Nanobody design against a bacterial DUF721 domain-containing protein

Target sequence: MAIPISKAIEKMLRKMNIETTVRQWEVVALWDDIVGENIAKHTRADKISFGKLYVSVDTPVWRNELMFQKNDLLKKVNSRLYKTKIKEIVLR

Starting nanobody: EVQLQASGGGLVQAGGSLRLSCAASRSISEWSIQGWYRQAPGKQRELVASILGGELTYYPDSVKGRFAISRDNAENTVYLQMNSLKPEDTAVYYCNTLASDFRLFWGQGTQVTVSS

The two are predicted to dock like this:
């Protein structure tokens, strides 16, 4: 059975970047463990794109609080990553 | 909305093998990621294997060459074959799936105990 050209290209690109893709999913899967229960219940790690970790926050109050903690959160996330470091957390 | 049931754990001698199963309550998306994680007492949960799109696998160095993840789409089941087991592999093993819409589902853990 022939694989559509776009799917074949997508598989090639993911194979070449498998380590980065796994880390993106690992951060999402371990978000609660990384940031702790108190932060986790107000947030969700959405995705990593071009070195940025996108995090949804449930209220403006929590988004403001987390803005003051961005460097600490970034350190926690990067301490769990094997080789690649996230450059920035984007709160949205 | 997806329930995962992990099974296959048990007590095994060092050097032995176990195969863990993670059955999904419904079809697993072709473009999703499934993973096996483990947590030993007093330690943080860690990735031991992942599979993307049913084809692309990843293993950390601690288990590479000893563990193999695979997916059977017909059975909606993900497997973890664990060979050459060591006492340091003792942990509760969890499976998960991260769907293409980014919803995360965890299974209940299954205990693996490797005696010397």
């Amino acid at each position: 059975m022939a694989i559509p050209i776009s799917k074949a290209i997508e598989k090639m690109l993911r194979k070449m970047n498998i380590e980065t893709t796994v880390r993106q999913w690992e951060v999402v899967a371990l978000w609660d463990d990384i940031v702790g229960e108190n932060i986790a219940k107000h947030t969700r790690a959405d995705k990593i794109s071009f070195g940025k970790l996108y995090v949804s926050v449930d209220t403006p109050v929590w988004r403001n609080e987390l803005m003051f903690q961005k460097n600490d959160l970034l350190k926690k996330v990067n301490s769990r990553l094997y080789k690649t470091k996230i450059k920035e957390i984007v709160l949205r | 909305e997806v329930q995962l049931q992990a099974s296959g754990g048990g007590l095994v001698q060092a050097g032995g093998s176990l195969r863990l199963s993670c059955a999904a309550s419904r079809s697993i998306s072709e473009w999703s990621i499934q993973g096996w994680y483990r947590q030993a007492p007093g330690k943080q949960r860690e990735l031991v294997a992942s599979i993307l799109g049913g084809e692309l696998t990843y293993y950390p160095d601690s288990v590479k060459g000893r563990f193999a993840i695979s997916r059977d789409n017909a059975e909606n089941t993900v497997y973890l074959q664990m060979n050459s087991l060591k006492p340091e592999d003792t942990a509760v093993y969890y499976c998960n799936t991260l769907a293409s819409d980014f919803r995360l589902f965890w299974g209940q853990g299954t205990q693996v105990t490797v005696s010397s």

The site is largely helical, running along target residues Ile18 to Asp33 and taking in Arg80. At the start, the binder's CDR2 lies against the target's Ile18 and Val22, while CDR1 and CDR3 meet at Trp25. CDR3 and framework side chains cover the target's Glu26, Ala29 and Leu30, and the binder's Arg45 forms a salt bridge with the target's Asp33.

Every structure here, and every gain, loss or tie, is computed rather than measured. Each round makes its swaps on the best design so far, called the template. Residues are numbered sequentially along each chain, not by an antibody scheme.

1. F102Y in CDR3 ranks about level with the starting design, which remains the template. The binder's Phe102 rests on the target's Trp25, and tyrosine keeps that contact while also reaching Lys47. The added hydroxyl seems to be tolerated without contributing much.

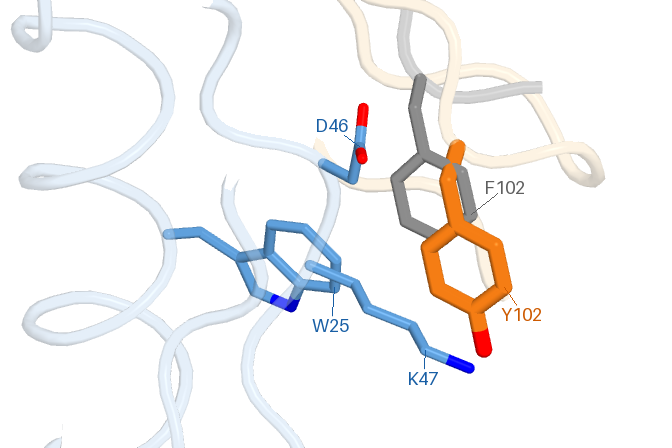
F102Y near the target's Trp25, Asp46 and Lys47, with the old side chain gray, the new one orange and target residues blue. These views use one predicted model apiece and draw its polar contacts as dashes; a bond that most other predictions lack is treated as absent in the text.

2. S50K and L52V, made together in CDR2, give a poorer predicted binder and are dropped. Originally, Ser50 grazes the target's Val22, and Leu52 grazes its Ile18 and Thr21. The variant cannot be placed reliably on the target. A long, charged lysine may fit badly here, but the two swaps cannot be judged separately.

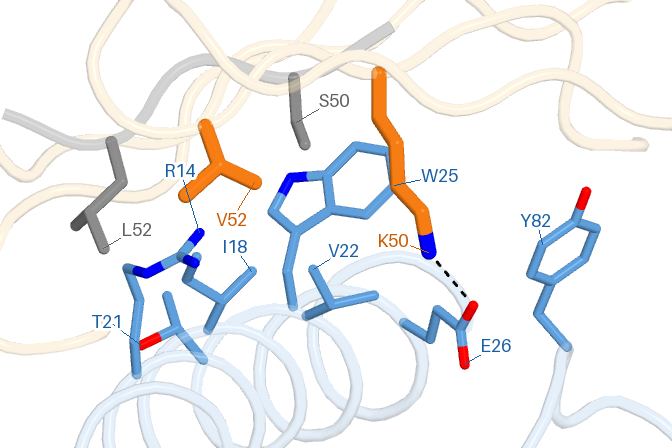
S50K and L52V with target residues including Ile18, Thr21 and Val22.

3. With T57W in CDR2, the ranking hardly moves and the template stays. The binder's Thr57 only brushes the target's Ile18, and tryptophan finds no lasting contact, so its large ring probably lies outside the interface.

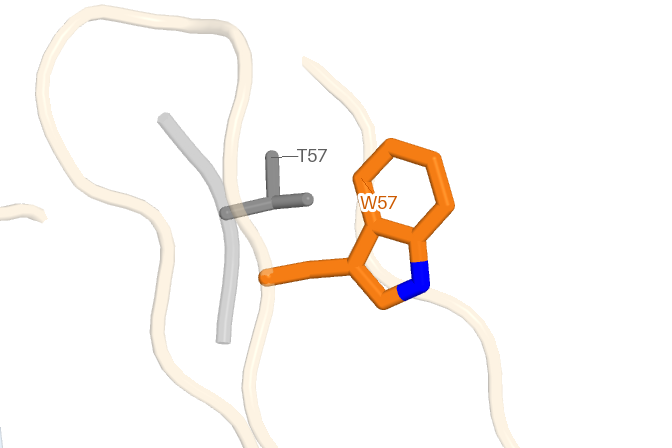
T57W, with no target residue near enough to draw.

4. S32P in CDR1, paired with F102R in CDR3, is predicted to bind better, and both enter the template. Neither serine nor proline at 32 touches the target consistently. At 102, phenylalanine's packing on the target's Trp25 gives way to light arginine contacts with Asp46 and Lys47. Proline may stiffen its loop, and arginine may suit the nearby acid, but these sparse contacts do not show which swap matters.

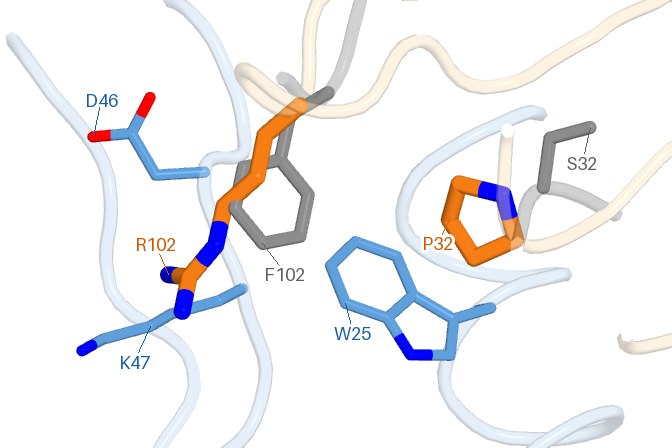
F102R and S32P with the target's Trp25, Asp46 and Lys47.

5. Y58F in CDR2 leaves predicted binding essentially unchanged and is not kept. Both rings lie against the target's Glu19 and Val22, but phenylalanine lacks tyrosine's hydrogen bond to Arg23. That bond therefore looks dispensable.

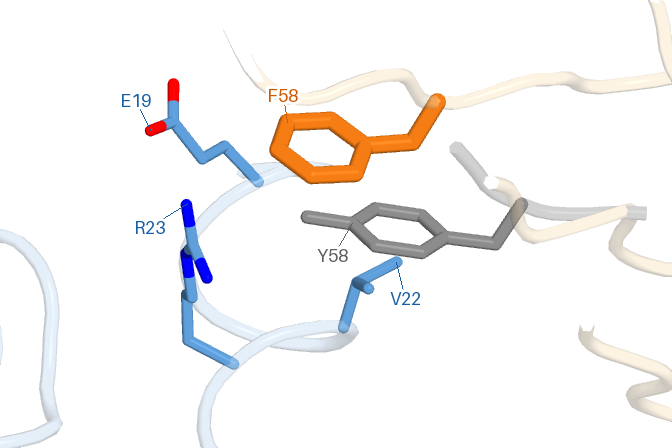
Y58F beside the target's Glu19, Val22 and Arg23.

6. S50Y in CDR2 ranks far lower and is discarded. In the template, the binder's Ser50 sits against the target's Val22, whereas the tyrosine variant has no dependable pose. Together with the lysine in round 2, this suggests that there is room only for a small side chain.

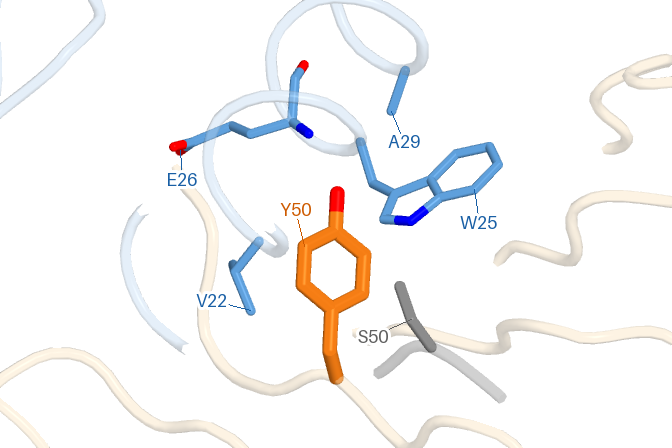
S50Y with the target's Val22, Trp25, Glu26 and Ala29.

7. L104V in CDR3 is expected to help and joins the template. Leucine touches the target's Ala29, while the shorter valine touches both Val28 and Ala29, perhaps because it lets the binder settle closer to the helix. Elsewhere, the binder's Pro32 now meets the target's Trp25, and its Asp61 gains contact with Tyr82 and a salt bridge to Lys83. The binder's Arg45 loses a backbone hydrogen bond to the target's Arg80.

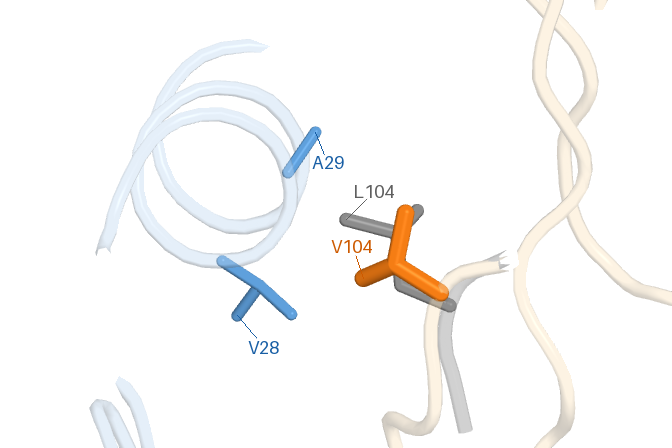
L104V at the target's Val28 and Ala29, with the old binder laid onto the new pose.

8. L98I in CDR3 makes a better predicted binder, which becomes the template. Isoleucine keeps leucine's contacts with the target's Trp25 and Val28 and adds Ala29. The two residues are the same size, so branching nearer the backbone probably fits this nonpolar patch more closely. The binder's Tyr37 also reaches the target's Ala29, and its Arg102 reaches Arg44. The binder's Arg45 regains its bond to Arg80 but gives up the Asp33 salt bridge.

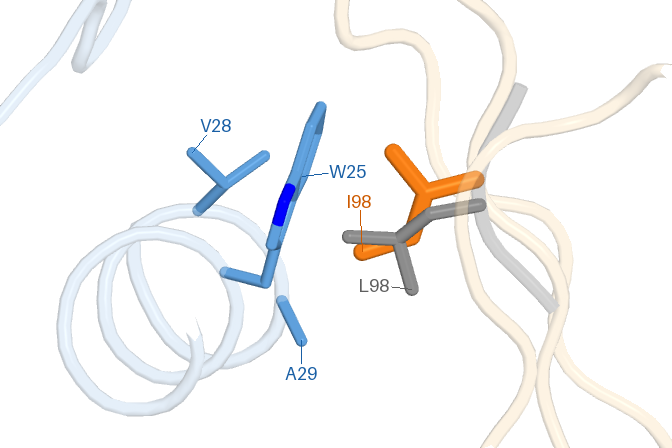
L98I against the target's Trp25, Val28 and Ala29.

9. Y58I in CDR2 is predicted to bind worse, so tyrosine stays. Isoleucine still touches the target's Val22 and picks up Tyr82, but loses both the packing and the hydrogen bond with Arg23. The binder's Asp61 also loses its backbone hydrogen bond to the target's Tyr82. Since phenylalanine is tolerated here, the missing aromatic ring is a likelier cause than the missing hydroxyl.

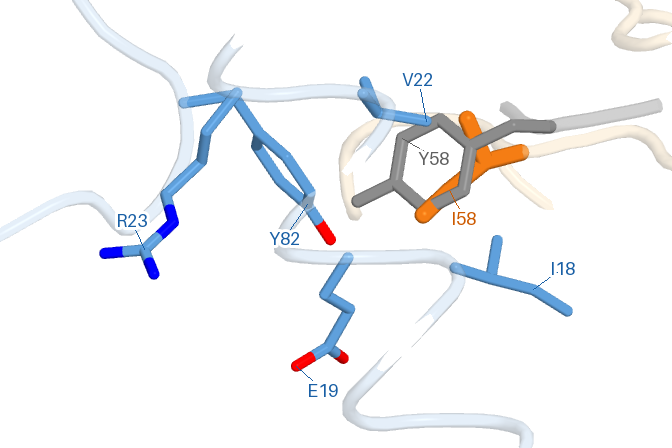
Y58I among the target's Glu19, Val22, Arg23 and Tyr82.

10. I98Y in CDR3 is expected to hurt badly and is set aside. Where isoleucine spans the target's Trp25, Val28 and Ala29, tyrosine holds only Trp25. The binder's Pro32 and Tyr37 also lose their respective contacts with Trp25 and Ala29, as though the bulky ring props the surfaces apart.

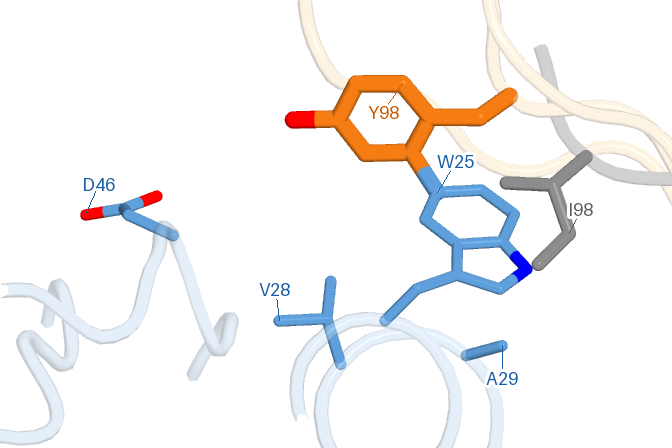
I98Y with the target's Trp25, Val28, Ala29 and Asp46.

11. V104F in CDR3 yields a much poorer predicted binder, and valine is retained. Phenylalanine still touches the target's Val28 and Ala29, but other binder residues let go: Pro32 leaves Trp25, Tyr37 leaves Ala29 and Ile98 leaves Val28. Extra bulk at 104 appears to disturb the surrounding packing.

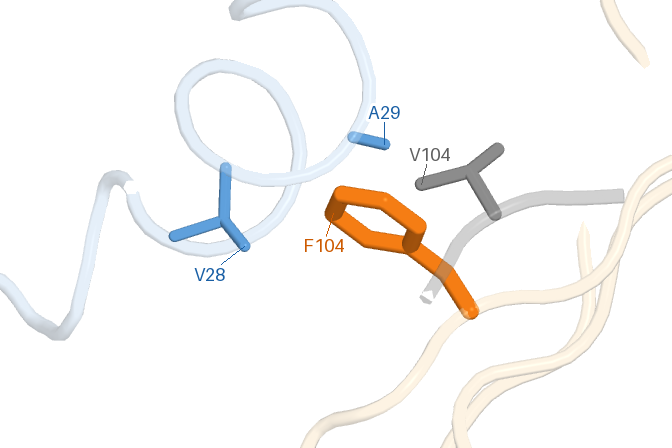
V104F at the target's Val28 and Ala29.

12. A99W in CDR3 is expected neither to help nor to hurt, and the template is unchanged. Alanine and tryptophan both merely skim the target's Trp25, suggesting that the side chain points away. The salt bridge from the binder's Arg45 to the target's Asp33 returns, as it also does in rounds 9 to 11, so it is a poor guide to ranking.

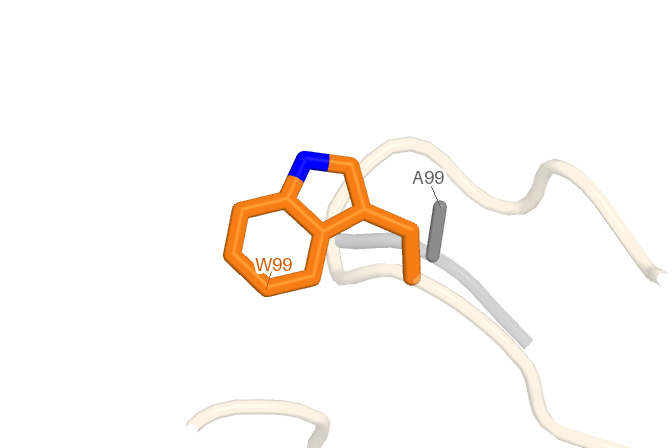
A99W, with no target residue within drawing range.

13. P32F in CDR1 ranks much lower, so proline remains. Phenylalanine keeps proline's contact with the target's Trp25 and extends to Ile5 and Ile9. Meanwhile, the binder's Tyr37, Leu52 and Ile98 lose the target's Ala29, Thr21 and Val28, respectively. The new hydrophobic contacts seem to come at the expense of the fit along the main helix.

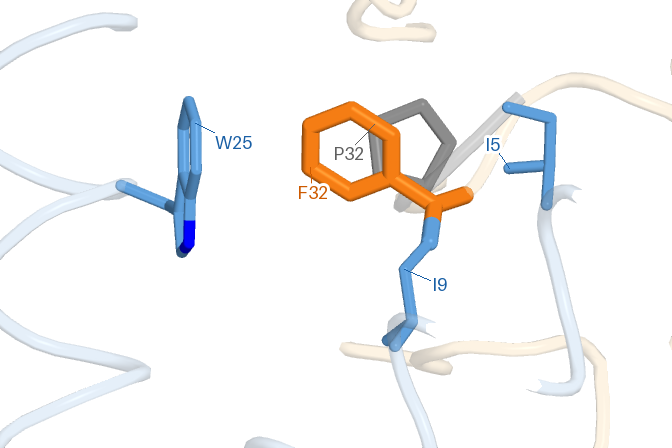
P32F with the target's Ile5, Ile9 and Trp25, the old binder laid onto the new pose.

14. R102S in CDR3 is predicted to bind about as well as the template, which keeps arginine. By now, Arg102 lies against the target's Trp25, Val28 and Arg44 and hydrogen-bonds to the backbone of Asp46. Serine contacts only Asp46 but preserves a hydrogen bond to its backbone. Neither length nor positive charge appears essential here.

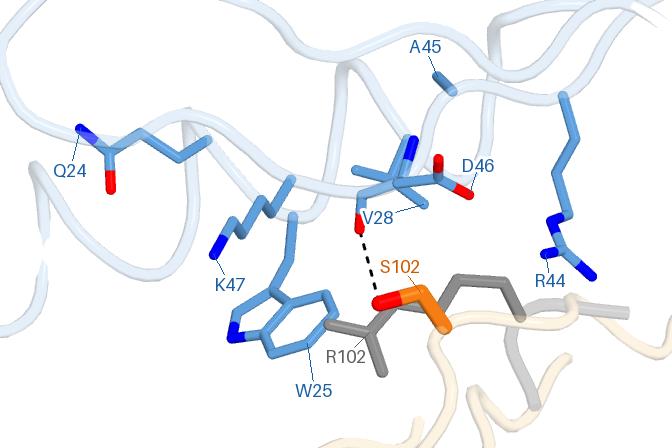
R102S near the target's Trp25, Val28, Arg44 and Asp46.

15. I33F in CDR1 is predicted to bind far worse and is not adopted. Both side chains touch the target's Trp25, but with phenylalanine the binder's Tyr37, Arg45 and Arg102 lose the target's Ala29, Leu30 and Arg44, respectively. The ring is probably too large for the space beside the tryptophan.

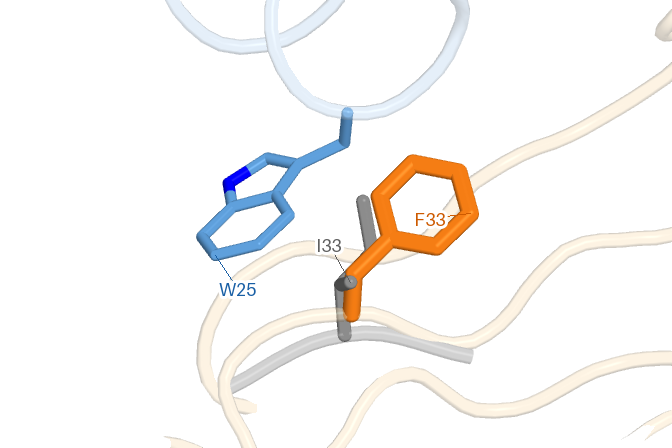
I33F beside the target's Trp25.

16. I33N in CDR1 ranks higher and is carried into the template. Asparagine lies against the target's Trp25 just as isoleucine does, and the binder's Ser50 and Leu52 now both pack on the target's Val22. No new hydrogen bond explains the gain. Given the result with phenylalanine, a more compact side chain may let CDR2 close onto the helix.

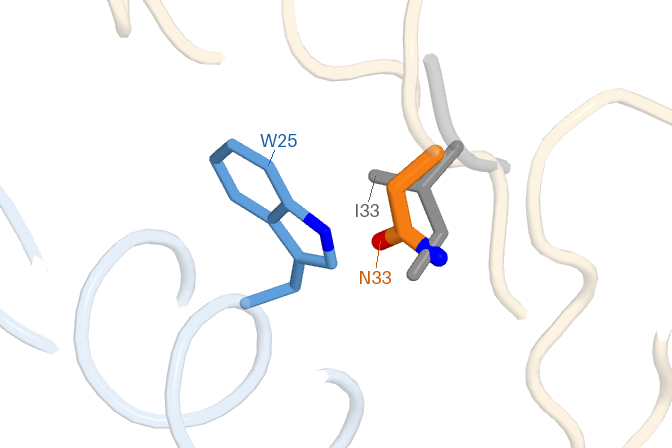
I33N beside the target's Trp25.

17. V104A in CDR3 ranks about the same, and the template keeps valine. Alanine retains the target's Ala29 but not Val28, and the binder's Arg102 loses Val28 and Arg44. The binder's Trp106 gains a hydrogen bond to the Ala29 backbone, which may compensate. Across leucine, phenylalanine, valine and alanine, the smaller side chains fare best.

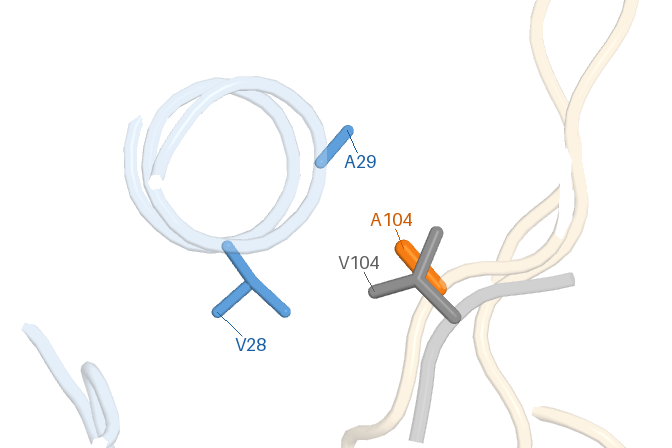
V104A at the target's Val28 and Ala29.

The best design overall is the template from round 16, carrying S32P, I33N, L98I, F102R and L104V. It ranks far higher than the start, and its interface is predicted with confidence.

Final nanobody: EVQLQASGGGLVQAGGSLRLSCAASRSISEWPNQGWYRQAPGKQRELVASILGGELTYYPDSVKGRFAISRDNAENTVYLQMNSLKPEDTAVYYCNTIASDRRVFWGQGTQVTVSS

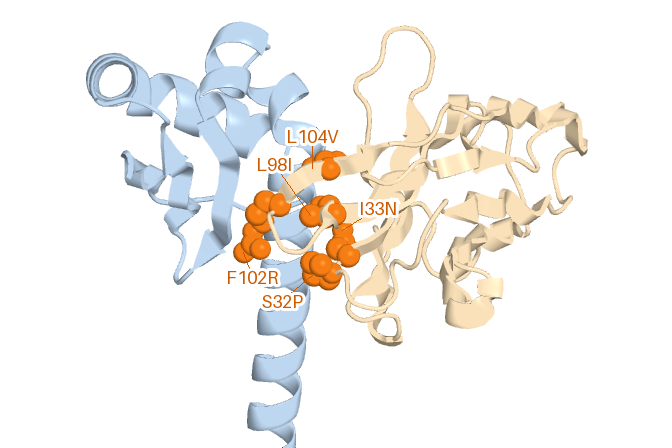
The whole final complex, with the target pale blue, the binder pale orange and side chains that differ from the start as orange spheres.

For this target, the predictions favor compact side chains fitted closely around its Trp25, Val28 and Ala29. On the binder, that means proline at 32 (introduced only alongside F102R), asparagine at 33, isoleucine at 98, and valine or alanine at 104. Near the target's Val22, they favor a small residue at binder position 50 and an aromatic ring at 58. Position 102 is permissive, and tryptophan at 57 or 99 brings no clear gain.

The framework completes the modelled interface, although no round varies it. The binder's Tyr37 and Trp106 cover the target's Ala29 and Leu30, its Gln44 and Arg45 meet Arg80, and its Asp61 engages Tyr82 and Lys83. Above all, the predictions argue against aromatic bulk at binder positions 32, 33, 50, 98 and 104, where each ring tried brings a large drop in rank.